Side-chain changes in a minibinder for a DNA-packaging protein

The target was a DNA-packaging protein from Bacillota.

Target sequence: MMLELVRKALRVDGPDHDEEIQGLIAAARADLALSGVALEKAQSDDDPLIERAIITYCRAEFDYADQATDKLRQSYEMLKRHLTLSEEYRGGSS

Starting binder sequence: MSEREEREFIERVLEMLKGNPTAETAFKALVRRARRQRRAGEPPASIEAIAEFVLKAAGGAVPSPEFVADFRRRAARARQ

A model of the two together, with the target as the first chain:
């Protein structure tokens, strides 16, 4: 489950941050789709690259005021760019 | 959209999302990212497209391929 994977990556226990984490997961999926990743891939729960993209996004945005997140943002952008250029992940025939 | 119009639009969307913390968080994160892109000189995601995506998802609708395709067209126009 994506929520549990993100909790682990953020090193949080229990449900106290679940509303925020669910919001960040939703934001990541929206950003992927708006950027050109196929909707069905952006909504996937069983694709390892999509999972990594969502996790990286959430790590970067969970503590967005922390300067240490710049590298996480860069990693997310590189992975997203890869996905948008990949025929397997690219949306539509246009 | 002017800077004032953008702020008013964002406030209006946040008011519509009041009581839905998942959707509110998603919208704030996407807007924050679009503003970072603008400051860095990168093409930002359209605030209007972000709002429509989040509002539709908050209403319980599953985004359709047509909806996403429309979002991409509007996001591309905003970057122009």
């Amino acid at each position: 489950m994506m929520l549990e994977l993100v909790r682990k990556a953020l090193r949080v226990d229990g449900p106290d941050h679940d509303e925020e984490i669910q919001g960040l997961i939703a934001a990541a999926r929206a950003d992927l789709a708006l950027s050109g990743v196929a909707l069905e891939k952006a909504q996937s729960d069983d694709d390892p690259l999509i999972e990594r993209a969502i996790i990286t996004y959430c790590r970067a945005e969970f503590d967005y005021a922390d300067q240490a997140t710049d590298k996480l943002r860069q990693s997310y952008e590189m992975l997203k760019r890869h996905l948008t250029l990949s025929e397997e992940y690219r949306g539509g025939s246009s | 959209m002017s800077e004032r119009e953008e702020r008013e639009f964002i406030e209006r969307v946040l008011e519509m999302l009041k009581g839905n913390p998942t959707a509110e968080t998603a919208f704030k994160a996407l807007v924050r990212r679009a503003r970072r892109q603008r400051r860095a000189g990168e093409p930002p995601a359209s605030i209007e497209a972000i709002a429509e995506f989040v509002l539709k998802a908050a209403g319980g609708a599953v985004p359709s391929p047509e909806f996403v395709a429309d979002f991409r067209r509007r996001a591309a126009r905003a970057r122009q």

All structures and binding outcomes described here were predicted by computation, not measured.

1. The starting design was the first reference, and the variant A26I+F53L+P65F+V68M was made from it. Binder Ala26 had rested against target Gly23, Ala26 and Ala27, Phe53 against target Ala30, and Val68 against target Leu39, which Pro65 only grazed. Predicted binding was greatly reduced. The model found no reliable bound arrangement. Isoleucine may have been too bulky for the close fit at position 26, although the other changes could have contributed.

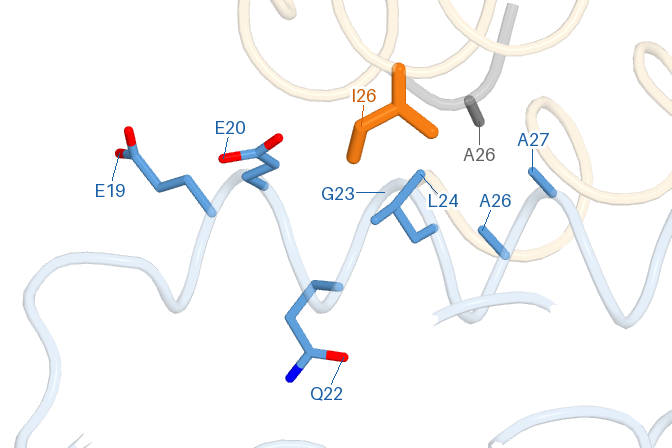
A26I, with the variant laid onto the reference pose, showing the old side chain in gray, the new in orange, and target Glu19, Glu20, Gln22, Gly23, Leu24, Ala26 and Ala27 in blue. Dashes in these pictures mark polar contacts in a single prediction; some don't hold up in repeat predictions, and the text doesn't count them.

2. T22I replaced a threonine in the binder's second helix that had touched target Gln22 and Gly23. The change was predicted to boost binding, and this variant became the reference. Ile22 kept the Gln22 contact, while binder Arg33 stopped packing against target Asp31. The contacts alone did not explain the gain, but a nonpolar branch may have suited the methylene groups of Gln22 better than a hydroxyl.

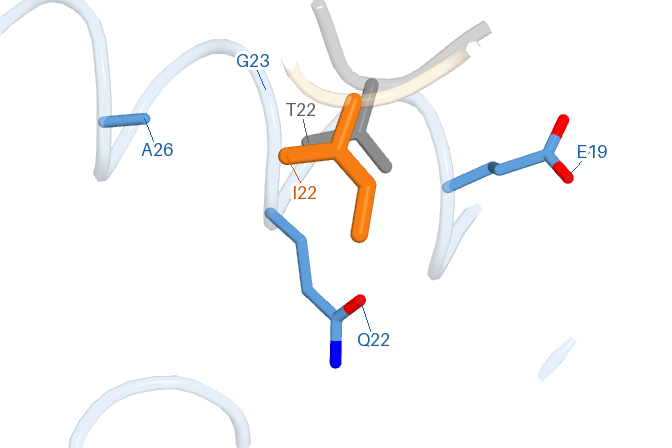
T22I beside target Glu19, Gln22, Gly23 and Ala26.

3. A49I+I50K+F53W altered the binder's third helix. Ala49 and Ile50 had only brushed target Leu34, whereas Phe53 in this reference lay against target Ala30, Ala33, Leu34 and Leu39. The variant underperformed badly in silico. It could not be placed on the target with confidence. A charge and extra bulk beside this hydrophobic patch may have disturbed the interface or the binder's own packing.

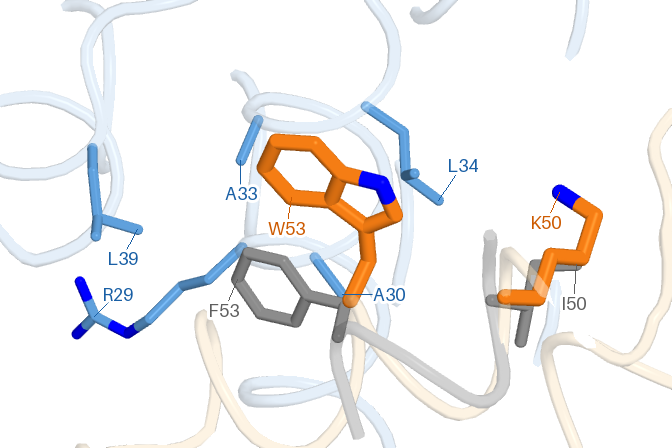
I50K+F53W with target Arg29, Ala30, Ala33, Leu34 and Leu39.

4. I22H exchanged the binder isoleucine that had rested on target Gln22. By the model, this variant was far less likely to bind. His22 still touched Gln22 and also reached target Glu19, so wider contact did not mean a better fit. A flat, polar ring probably suited the site less well than a compact, branched side chain.

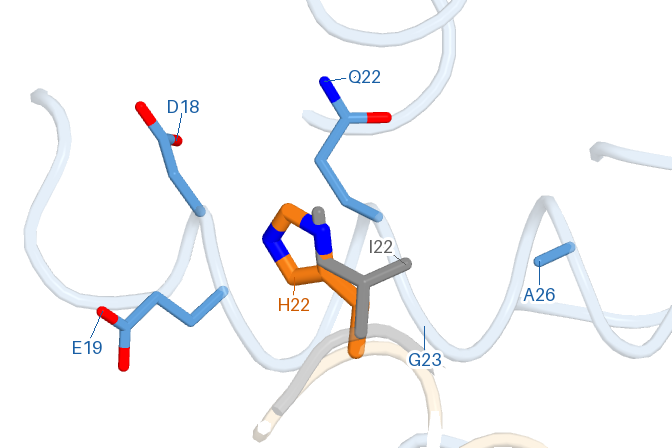
I22H near target Asp18, Glu19, Gln22, Gly23 and Ala26.

5. R32F+R36D+F53W replaced two second-helix arginines that had formed salt bridges with target Glu61, together with the phenylalanine on the hydrophobic patch. Arg32 had also leaned on target Tyr64, and Arg36 on the like-charged target Arg73. Predicted binding was reduced. Asp36 paired with Arg73, which binder Arg33 now also approached as it left target Tyr76. Phe32 scarcely reached the target, and Trp53 lacked the contact with target Leu39. The new salt bridge apparently did not repay these losses.

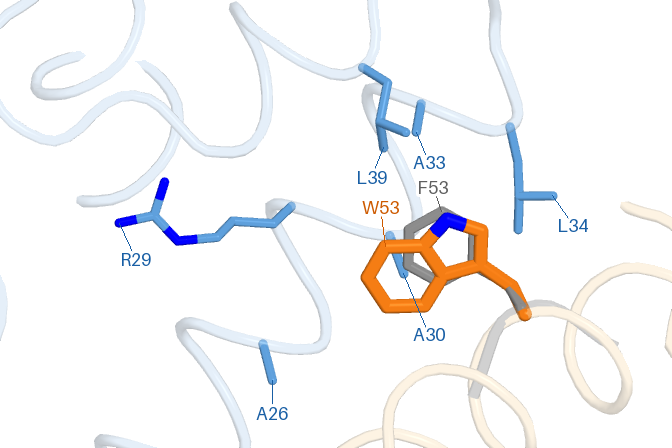
F53W with target Ala26, Arg29, Ala30, Ala33, Leu34 and Leu39.

6. T25G+F53Y+G60R+V68M spanned much of the binder. Thr25 had touched target Glu20 and Gly23, and Phe53 the hydrophobic patch. Neither Gly60, in a loop, nor Val68, in the fourth helix, had a lasting target contact in the reference. The combination was predicted to be helpful and was carried forward. Tyr53 lay against target Ala30, Ala33 and Leu39, while the other new residues made no consistent contact. Tyrosine plausibly preserved the ring's packing while offering a hydroxyl to solvent, but no single change could be credited.

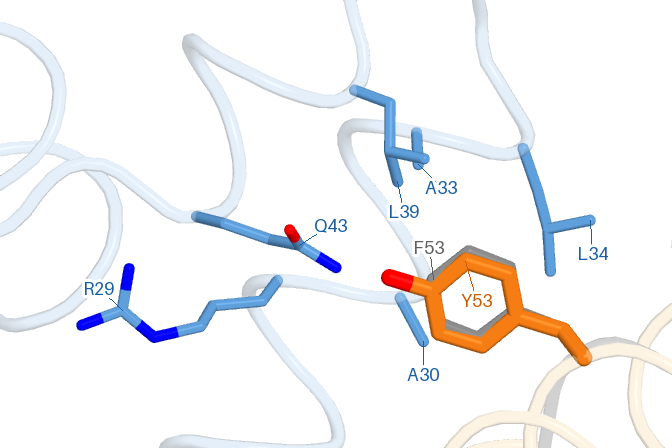
F53Y among target Arg29, Ala30, Ala33, Leu34, Leu39 and Gln43.

7. P21Q+L30Q+R32E ran along the binder's second helix. Pro21 had touched target Glu19, Leu30 had covered target Ala27, Ala30 and Asp31, and Arg32 had engaged target Glu61 and Tyr64. These changes were predicted to diminish binding sharply. No dependable complex emerged. Possible causes included a polar amide over the target's alanines and repulsion between the new glutamate and Glu61.

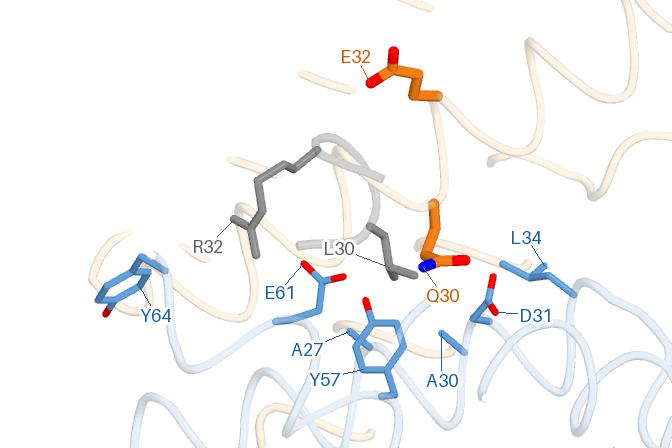
L30Q+R32E with target Ala27, Ala30, Asp31, Leu34, Tyr57, Glu61 and Tyr64.

8. A26N+A29V+R36D enlarged two binder alanines and reversed a charge. Ala26 had sat against target Gly23, Ala26 and Ala27, Ala29 had lightly touched target Leu24, Ala27 and Tyr57, and Arg36 had paired with target Glu61. Predicted binding was much reduced, and the binder's placement was uncertain. The larger side chains may have held the helices apart, and aspartate could not have replaced the bridge to Glu61.

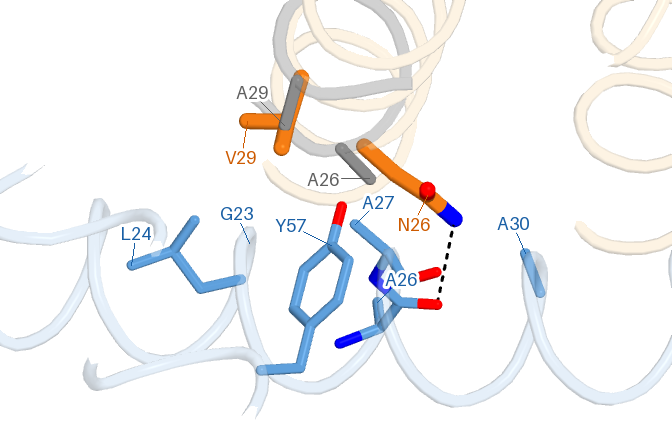
A26N+A29V near target Gly23, Leu24, Ala26, Ala27, Ala30 and Tyr57.

9. A26Q+L30G+R32E+R36H changed binder Ala26 and Leu30, which had shared target Ala27, and both arginines at positions 32 and 36, which had bridged to target Glu61. The set was predicted to be very harmful. Without a trustworthy complex, the cause could only be inferred: glycine removed a packing side chain and tends to destabilize helices, while positive charge facing Glu61 was lost.

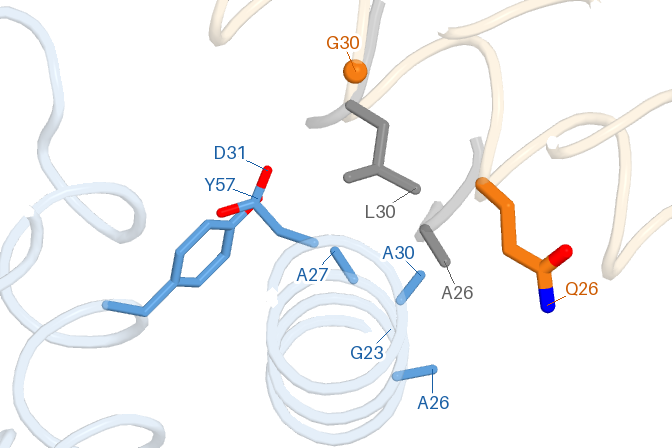
A26Q+L30G, with the variant laid onto the reference pose, beside target Gly23, Ala26, Ala27, Ala30, Asp31 and Tyr57.

10. P21A+A26M+L30V+R32Q replaced the binder's proline beside target Glu19, its alanine and leucine over target Ala27, and its arginine at target Glu61 and Tyr64. In silico, the variant underperformed the reference by a wide margin. Its contacts could not be assigned reliably. Methionine is flexible and nonpolar, yet it too may have been oversized at position 26.

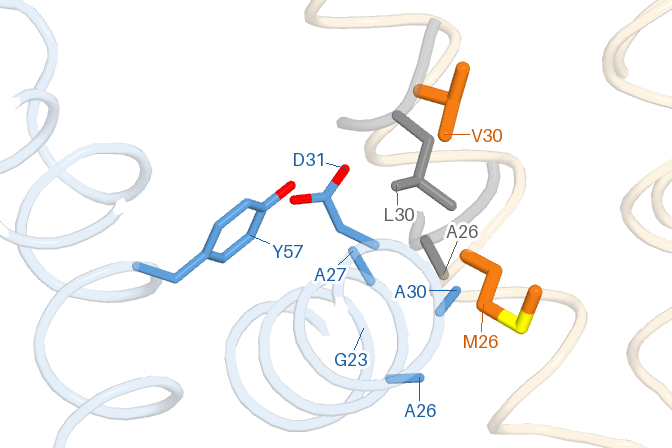
A26M+L30V with target Gly23, Ala26, Ala27, Ala30, Asp31 and Tyr57.

11. A26S+A29F+R33H+R36F changed the two binder alanines facing target Ala27, along with two arginines. Arg33 had formed salt bridges with target Asp31, Glu61 and Glu77 and touched target Tyr76, while Arg36 had also paired with Glu61. By the model, the variant was less likely to bind. Ser26 retained target Gly23 and Ala27, and Phe29 spread across target Glu20, Gly23, Leu24 and Ala27. His33 hydrogen-bonded to Glu61 and Glu77, and Phe36 rested on target Arg73. The new packing and hydrogen bonds probably fell short of replacing the salt bridges.

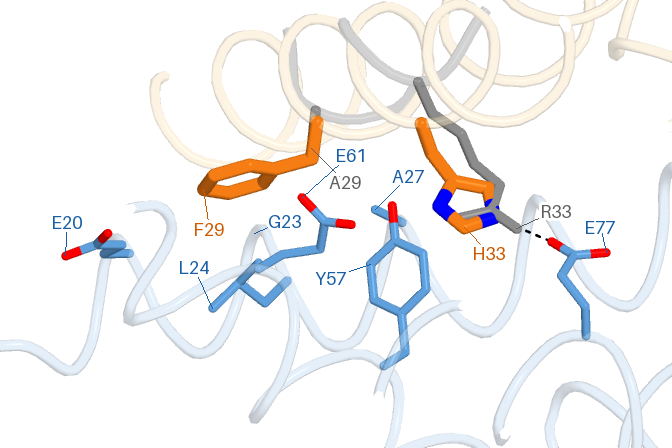
A29F+R33H among target Glu20, Gly23, Leu24, Ala27, Tyr57, Glu61 and Glu77.

12. A26T changed only the binder alanine that had nestled against target Gly23, Ala26 and Ala27. Predicted binding was greatly reduced. Thr26 still touched both alanines and even hydrogen-bonded to the backbone of Gly23. Small residues let helices approach closely, and a branched side chain probably spoiled that fit. This isolated change supported crowding as a factor in the earlier variants at position 26.

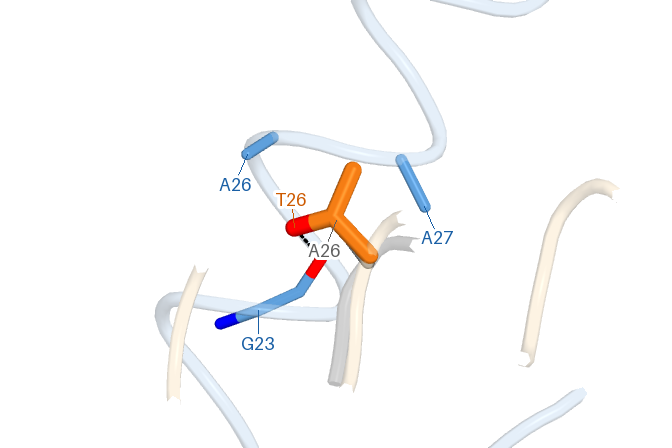
A26T opposite target Gly23, Ala26 and Ala27.

13. R32A+R33L+R36K replaced the binder's arginine cluster, which had collectively paired with target Asp31, Glu61 and Glu77 and touched target Tyr64, Arg73 and Tyr76. The changes were predicted to diminish binding severely. The model settled on no convincing complex, suggesting that a lone lysine could not match the arginines' combined charge and reach.

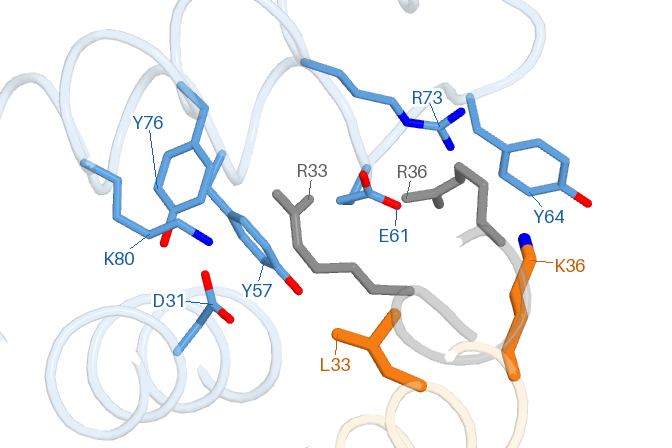
R33L+R36K with target Asp31, Tyr57, Glu61, Tyr64, Arg73, Tyr76 and Lys80.

14. R72Q removed a charge from the binder's fourth helix. Arg72 had hydrogen-bonded to the backbone of target Ala33 and Val37 in the starting design, but had no persistent contact in the reference. Predicted binding was essentially unchanged, and the reference was retained. Gln72 was likewise unengaged, which probably explained the tolerance.

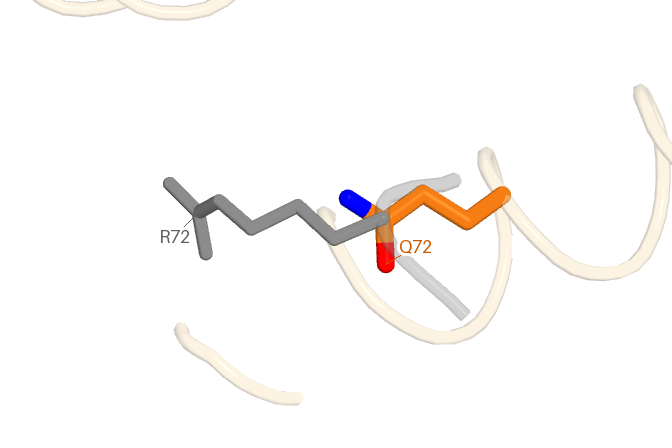
R72Q, with the reference binder laid onto the variant's pose and no target residue near enough to draw.

15. I10V+L30M+R72Q combined a change at binder Leu30, which had covered target Ala27, Ala30 and Asp31, with changes at first-helix Ile10 and at Arg72, neither in regular target contact. This variant outperformed the reference in silico and replaced it. Met30 kept leucine's partners, Val10 and Gln72 stayed unengaged, and binder Arg33 lost its bridge to target Glu61. Flexible methionine may have fitted the shallow surface better, but its effect was not separated from that of I10V.

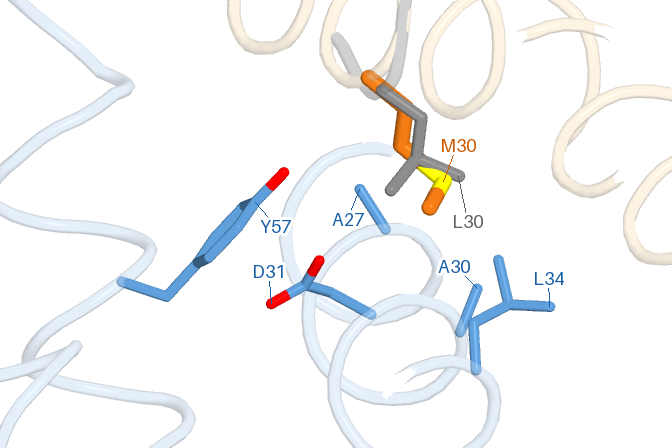
L30M beside target Ala27, Ala30, Asp31, Leu34 and Tyr57.

16. P21Q+I22V+R33N altered binder Pro21 and Ile22, which had touched target Glu19 and Gln22 respectively, and Arg33, which had paired with target Asp31 and Glu77 and lain against target Tyr57 and Tyr76. The combination was predicted to be harmful. Gln21 and Val22 kept their predecessors' partners, but Asn33 only hydrogen-bonded to target Glu61, and binder Arg36 lost its bridge to that residue. The shorter, neutral side chain at position 33 was a likely cause, though it was not tested alone.

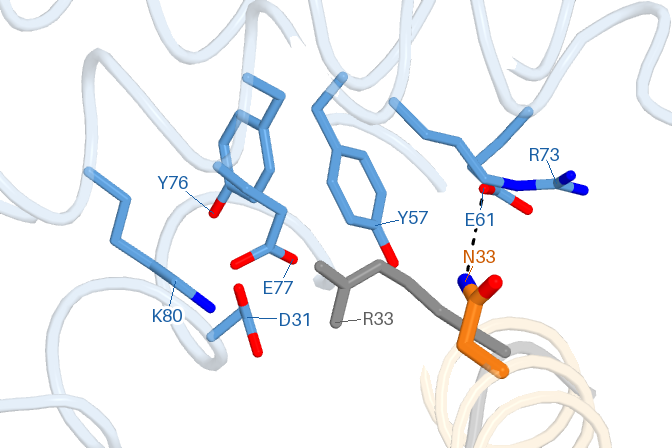
R33N with target Asp31, Tyr57, Glu61, Arg73, Tyr76, Glu77 and Lys80.

The best design was variant 15, carrying I10V+T22I+T25G+L30M+F53Y+G60R+V68M+R72Q. Its predicted binding was greatly improved over the start, and its interface was modelled with confidence.

Final binder sequence: MSEREEREFVERVLEMLKGNPIAEGAFKAMVRRARRQRRAGEPPASIEAIAEYVLKAAGRAVPSPEFMADFQRRAARARQ

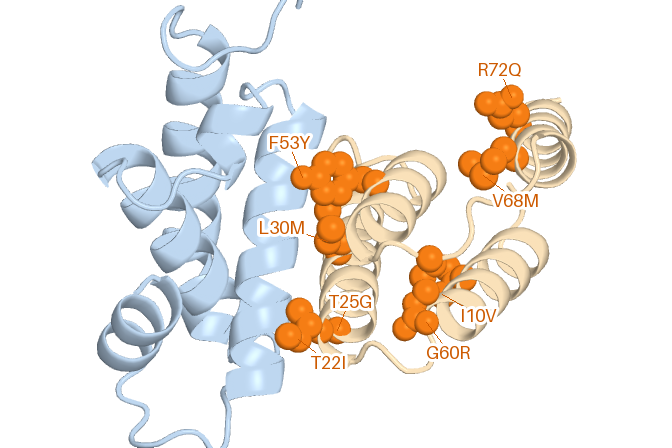
The whole final complex, with the target pale blue, the binder pale orange, and side chains that differ from the start as orange spheres.

The predictions favored a binder whose second helix carried most of the interface. Near its beginning, Pro21 met target Glu19, and isoleucine at position 22 suited target Gln22 better than threonine and far better than histidine. Alanine was preferred at binder position 26, against the target's glycine and alanines, with nonpolar methionine or leucine at position 30. Farther along, the model favored arginines: in the final complex, Arg32 rested on target Tyr64, Arg33 paired with target Asp31 and Glu77, and Arg36 paired with target Glu61. On the third helix, tyrosine or phenylalanine at position 53 covered target Ala30, Ala33, Leu34 and Leu39.

The clearest things to avoid, by the model, were histidine at binder position 22 and threonine at 26, where every replacement tried accompanied a loss. Evidence from combined changes also weighed against glutamine or glycine at 30, tryptophan at 53, and removing or reversing the charges at 32, 33 and 36.